The target is an ASCH domain-containing protein from Prosthecobacter.

Target sequence: MIEGRDSALNKLKAALADDRQWTDILDSVDELIKIHLAVFVEPYFTFISEGKKSIETRFSKNRIAPFECIEKGDIILLKRSGAGIAGVCVVDQVWFYHLLPGSLDQIKEQFGRGICPSNSDFWDERQSASYCSLIWITSFRSFEDIPFKKSDRRGWVILK

Starting minibinder: NFEGLPTIEQFILTRLAKRDVLVAYAISVYDPNVTPEQTEELRERYLILRAKALRLKAKARAE

All structures and binding outcomes here came from computer prediction, and none was measured at the bench.

Against the starting design, the predicted outcome for p.Val23Asn/p.Ile27Asn was a loss. On the binder's first helix, Val23 had rested against target Lys72 and Asp92, and Ile27 against target Thr138. The mutant could not be placed reliably on the target. Asparagine is polar and a poor helix former, so the pair may have weakened both the packing and the helix.

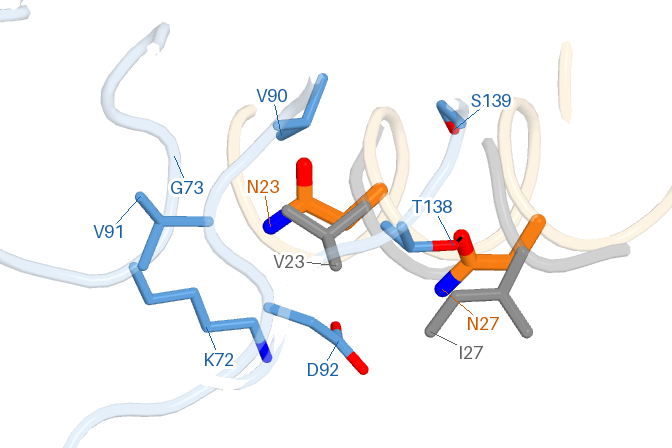
Close-up of p.Val23Asn/p.Ile27Asn near target Lys72, Asp92 and Thr138, with old side chains gray, new ones orange and target residues blue. Here and below, any dashes link polar atoms that lie close in one sampled model; some don't hold up in repeat predictions, and the text doesn't count them.

The next mutant carried p.Tyr30Leu/p.Arg43Gln, and predicted binding declined. Binder Tyr30 had touched target Ser139 and hydrogen-bonded to the Phe140 backbone, while Arg43, on the second helix, had formed a salt bridge with target Asp24. No dependable binding mode emerged, but leucine lacks the hydroxyl and glutamine the charge, so either loss could have mattered.

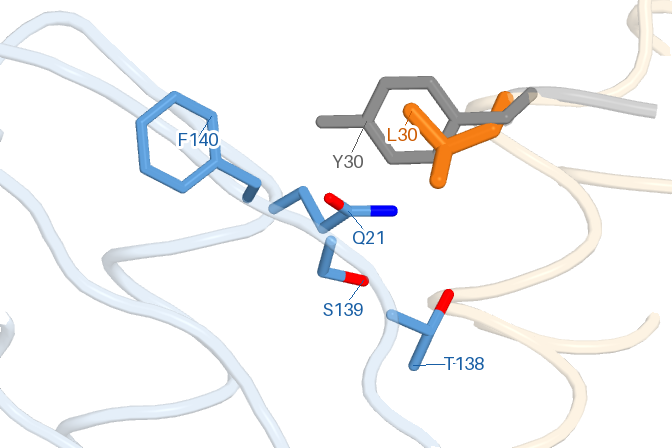
p.Tyr30Leu overlaid on the earlier pose, near target Ser139 and Phe140.

The p.Arg19Gln/p.Glu40Ala mutant lost predicted affinity. Binder Arg19 had lain against target Lys72 and Gly73, and Glu40 had paired with target Arg20. The new complex was too uncertain to read, though alanine could not have kept that salt bridge.

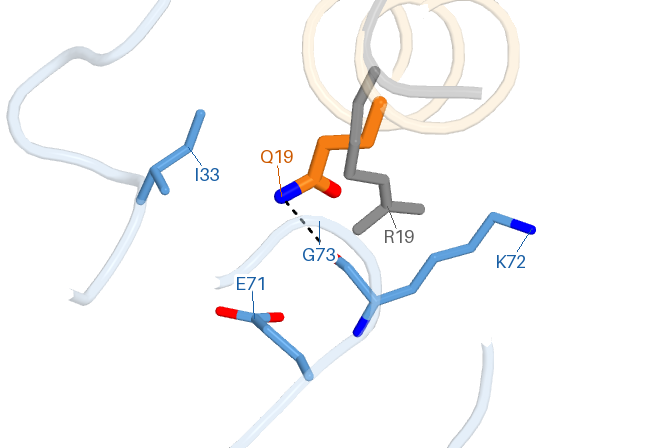
p.Arg19Gln beside target Glu71, Lys72 and Gly73.

For p.Ala26Ser/p.Arg43Met, the computed verdict was unfavorable. Binder Ala26 had hydrogen-bonded through its backbone to target Gln21 and Ser139, a close approach that may suit a small side chain. The mutant's placement was uncertain. Methionine removed binder Arg43's repulsion with target Arg20, but also the charge that attracted Asp24.

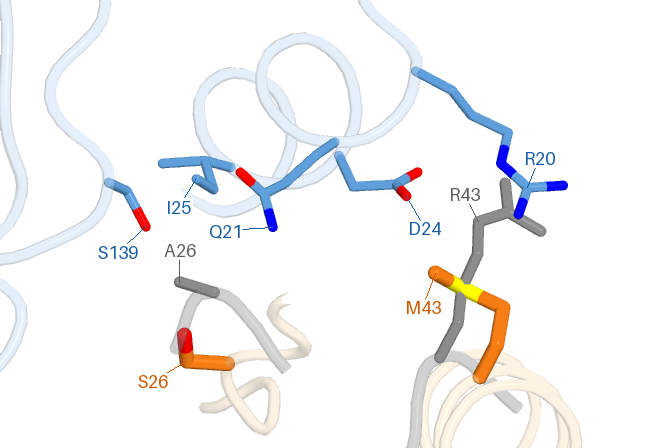
p.Ala26Ser/p.Arg43Met overlaid on the earlier pose, near target Arg20, Gln21, Asp24 and Ser139.

Introducing p.Val29Gln/p.Pro36Lys tightened predicted binding, and this mutant became the running best. Binder Val29 had leaned on target Gln21, which Gln29 only grazed, and position 36 made no lasting target contact either way. Elsewhere, binder Ile27 picked up contact with target Asp92, and binder Tyr46 with target Asp24. The contacts at the changed sites did not explain the gain.

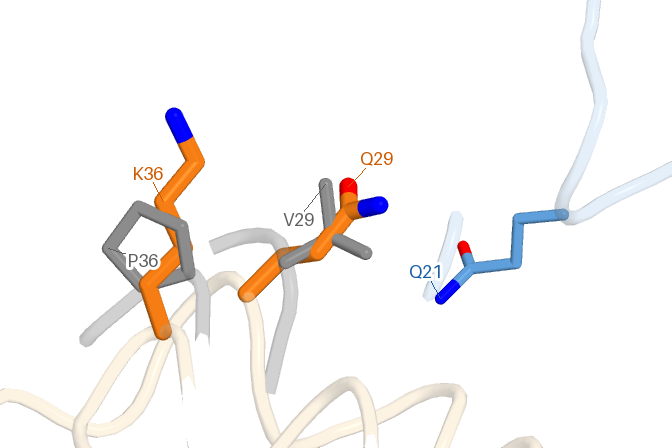
p.Val29Gln/p.Pro36Lys, with target Gln21.

Compared with that running best, p.Arg15Lys/p.Leu47Phe was a predicted loss. Binder Arg15 had bridged to both Asp30 and Glu31 of the target, whereas lysine kept Glu31 but not Asp30. Binder Phe47 reached target Asp24, where leucine had made no steady contact, but the newly gained Ile27 and Tyr46 contacts disappeared. Arginine's broad charged group may span neighboring acids better than lysine's amine.

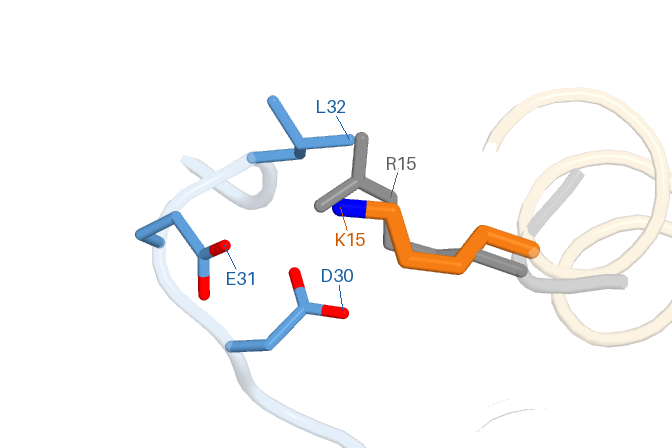
p.Arg15Lys near target Asp30, Glu31 and Leu32.

With p.Tyr25Ser/p.Arg50Lys, predicted binding declined sharply. Binder Tyr25 had lain across target Gln21 and Asp24, hydrogen-bonding to the latter, and Arg50 had formed a salt bridge with target Asp27. The mutant found no convincing position. Serine retains a hydroxyl but has neither the ring's reach nor its surface.

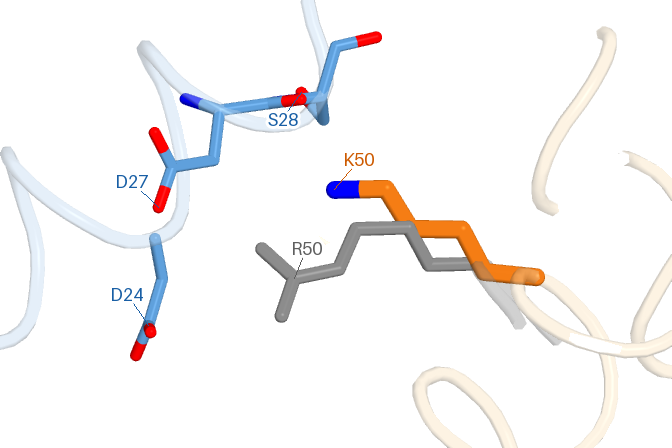
p.Arg50Lys overlaid on the earlier pose, near target Asp24, Asp27 and Ser28.

The p.Tyr25Gln/p.Arg50Lys mutant also lost a great deal of predicted affinity, again without a trustworthy complex. Glutamine is longer than serine but still offers no flat face to target Gln21 and Asp24. Since both mutants shared binder Lys50, the damage could not be assigned to the missing ring alone.

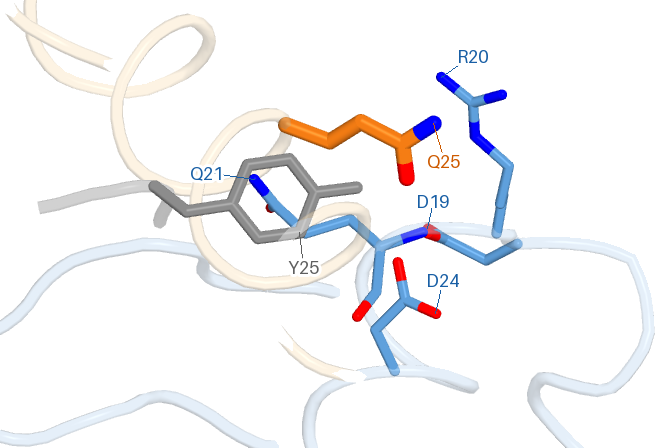
p.Tyr25Gln overlaid on the earlier pose, near target Gln21 and Asp24.

The computed verdict on p.Arg19Trp/p.Ala26Thr was strongly unfavorable. In the running best, binder Arg19 had a salt bridge to target Glu71, and Ala26 a backbone hydrogen bond to target Ser139. The new arrangement was unresolved. Tryptophan gave up the charge, while threonine, like serine earlier, put a larger, polar group at a close approach.

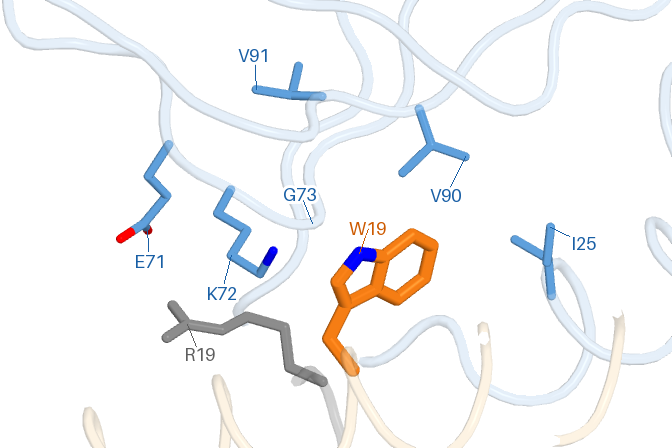
p.Arg19Trp near target Glu71, Lys72 and Gly73.

Built into the running best, p.Arg19Asp/p.Lys57Arg greatly loosened predicted binding. Binder Arg19 and Lys57 had paired with target Glu71 and Glu31, respectively, and the mutant could not be docked with any certainty. Arg57 preserved a positive charge, whereas Asp19 reversed one. A need for a long, positive side chain at 19 would fit all the replacements tried there, though none was tested alone.

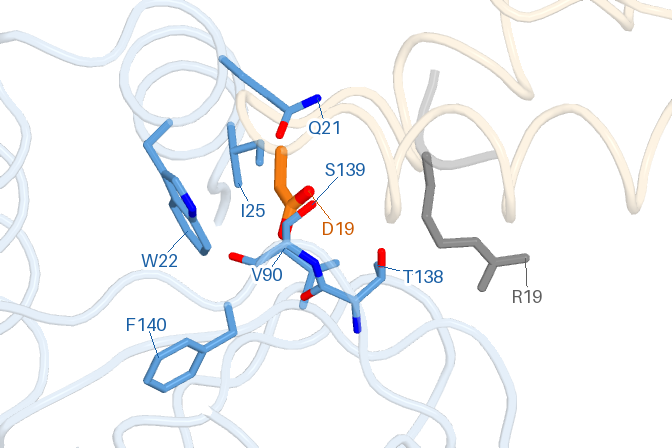
p.Arg19Asp overlaid on the earlier pose, with target Gln21, Trp22, Ile25, Val90 and Ser139.

The predicted outcome for p.Arg15Lys/p.Leu16Lys was a loss. Binder Lys15 again held target Glu31 without Asp30, and this time it also let go of Leu32. Binder position 16 had no stable target contact before or after. The repeated loss of the Asp30 bridge suggested that charge alone could not replace arginine here.

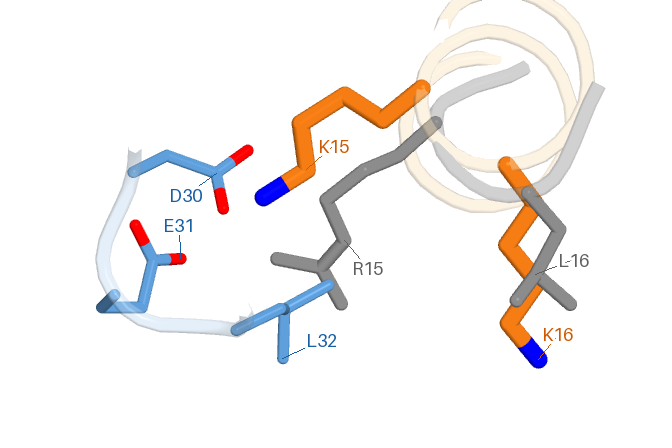
p.Arg15Lys/p.Leu16Lys near target Asp30, Glu31 and Leu32.

Another mutant combined p.Leu22Phe/p.Arg43Phe, and modelled binding fell steeply. Binder Leu22 had nestled against target Ile25. No reliable complex was obtained, but a rigid ring may have crowded that spot. Binder Phe43, like glutamine and methionine before it, could not form the salt bridge with target Asp24.

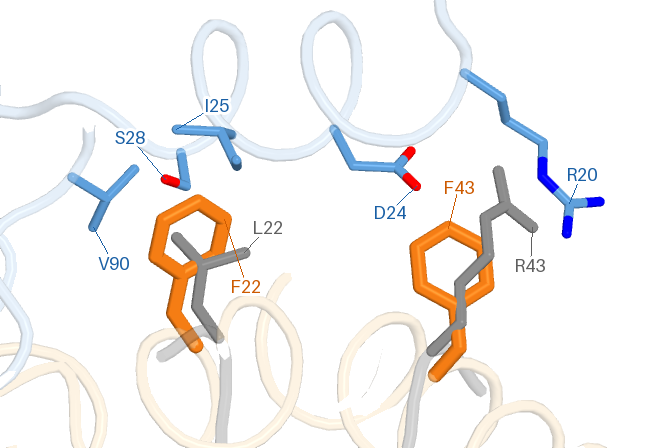
p.Leu22Phe/p.Arg43Phe overlaid on the earlier pose, near target Arg20, Asp24 and Ile25.

The p.Glu40Arg/p.Leu47Ile mutant lost predicted affinity. Binder Glu40's salt bridge with target Arg20 vanished, and the like-charged Arg40 found no steady partner. Neither leucine nor isoleucine at binder position 47 engaged the target, making the broken charge pair the likelier cause.

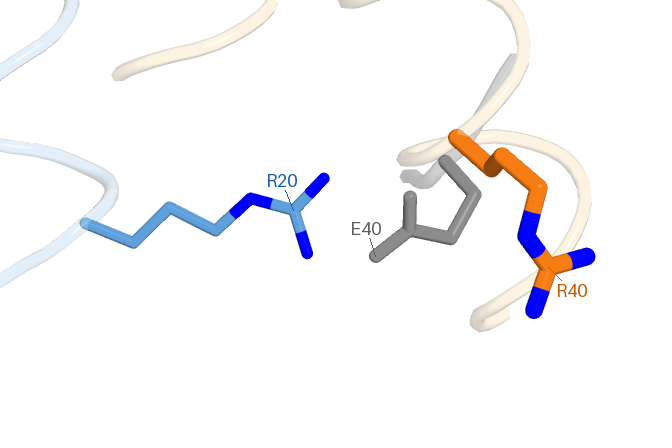
p.Glu40Arg with target Arg20.

For p.Lys18Phe/p.Gln29Val, the computed verdict was strongly favorable, and it became the running best, with Lys36 carried along. Binder Lys18 had formed a salt bridge with target Asp30, whereas Phe18 settled against target Ser28 and Leu32. The restored binder Val29 again leaned on target Gln21. Binder Phe11 also reached target Leu32, and binder Arg19 hydrogen-bonded to that residue's backbone, although a few contacts elsewhere lapsed. Covering a leucine plausibly paid more than an exposed salt bridge, but the ring's contribution was not separated from the valine's.

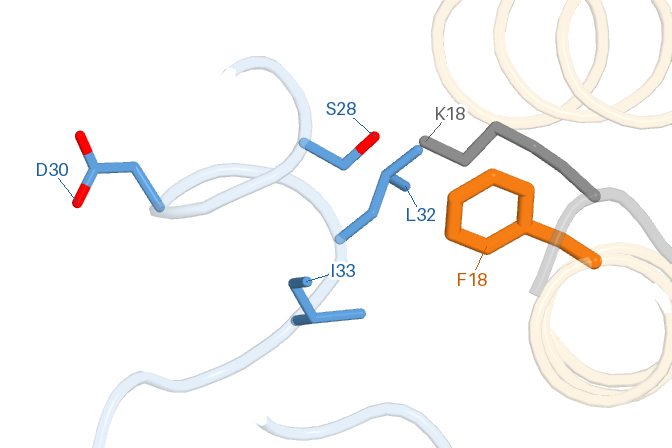
p.Lys18Phe near target Ser28, Asp30, Leu32 and Ile33.

Added to this running best, p.Glu40Leu/p.Tyr46Val loosened predicted binding. Binder Leu40 lost the link to target Arg20. Binder Tyr46 had rested on target Asp24 and hydrogen-bonded to its backbone and to Ser28, but the short valine merely brushed Ser28. Binder Arg50 also lost its hold on target Asp24 and Leu32, suggesting a wider loosening of the second helix's grip.

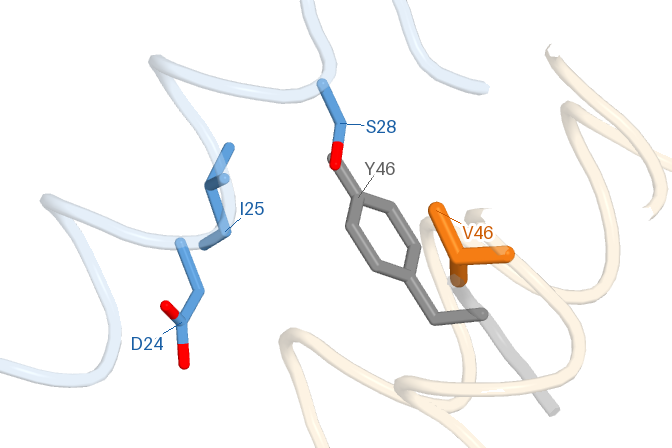
p.Tyr46Val near target Asp24, Ile25 and Ser28.

The predicted outcome for p.Leu22Ile/p.Tyr46His was a loss. Binder Leu22 had touched target Ile25, Ile33 and Gly73, while isoleucine, which branches nearer the backbone, kept only Ile25. Binder His46 retained contact with target Asp24 and the hydrogen bond to Ser28, but not the bond to the Asp24 backbone. Both sites seemed sensitive to shape and reach.

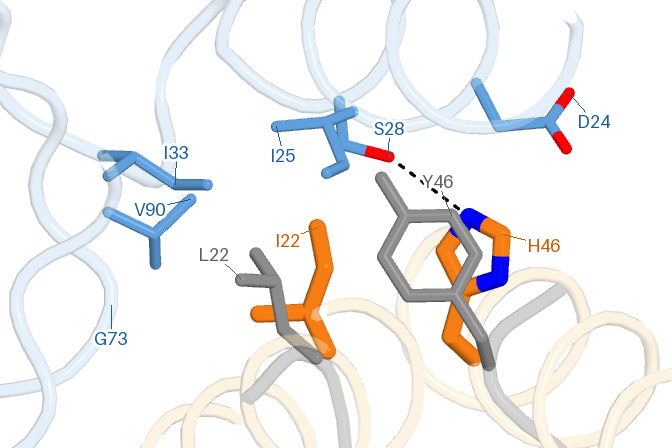
p.Leu22Ile/p.Tyr46His near target Asp24, Ile25, Ser28, Ile33 and Gly73.

The best design overall differed from the start by p.Lys18Phe/p.Pro36Lys, position 29 having returned to valine. It was predicted to bind far better, with a confidently modelled interface.

Final sequence: NFEGLPTIEQFILTRLAFRDVLVAYAISVYDPNVTKEQTEELRERYLILRAKALRLKAKARAE

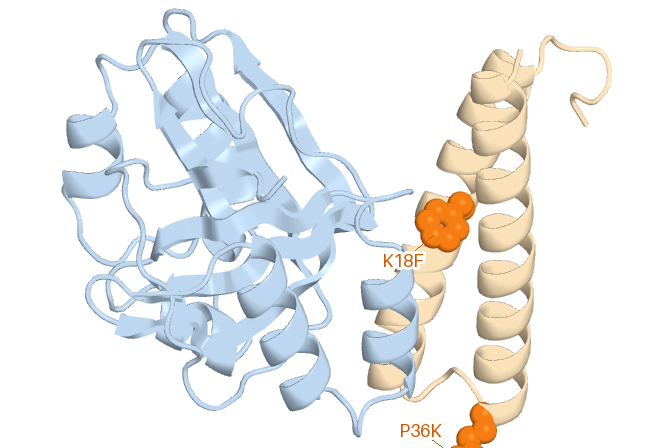
The final complex, with the target pale blue, the binder pale orange and the side chains that differ from the start as orange spheres.

The predictions favored nonpolar cover for target Leu32 from binder Phe18 and Phe11, backed by Ala53 and Leu54, and a leucine at binder position 22 against target Ile25 and Ile33. Along the rest of the first helix, they favored a small Ala26 and nonpolar Val23, Ile27 and Val29. Binder tyrosines at 25, 30 and 46 supplied both surface and polar groups around target Gln21, Asp24, Ser28 and Ser139.

They also favored matched charges: binder Arg19 with target Glu71 and Asp74, binder Asp20 with target Lys72, binder Glu40 with target Arg20, binder Arg43 with target Asp24, and binder Lys57 with target Glu31. The changes to avoid were removing or reversing the charges at 19, 40 and 43, swapping Arg15 or Arg50 for lysine, shrinking the tyrosines, reshaping Leu22, and making 23, 26 or 27 polar. Every change was tested with a partner, so these single-position preferences remained inferences.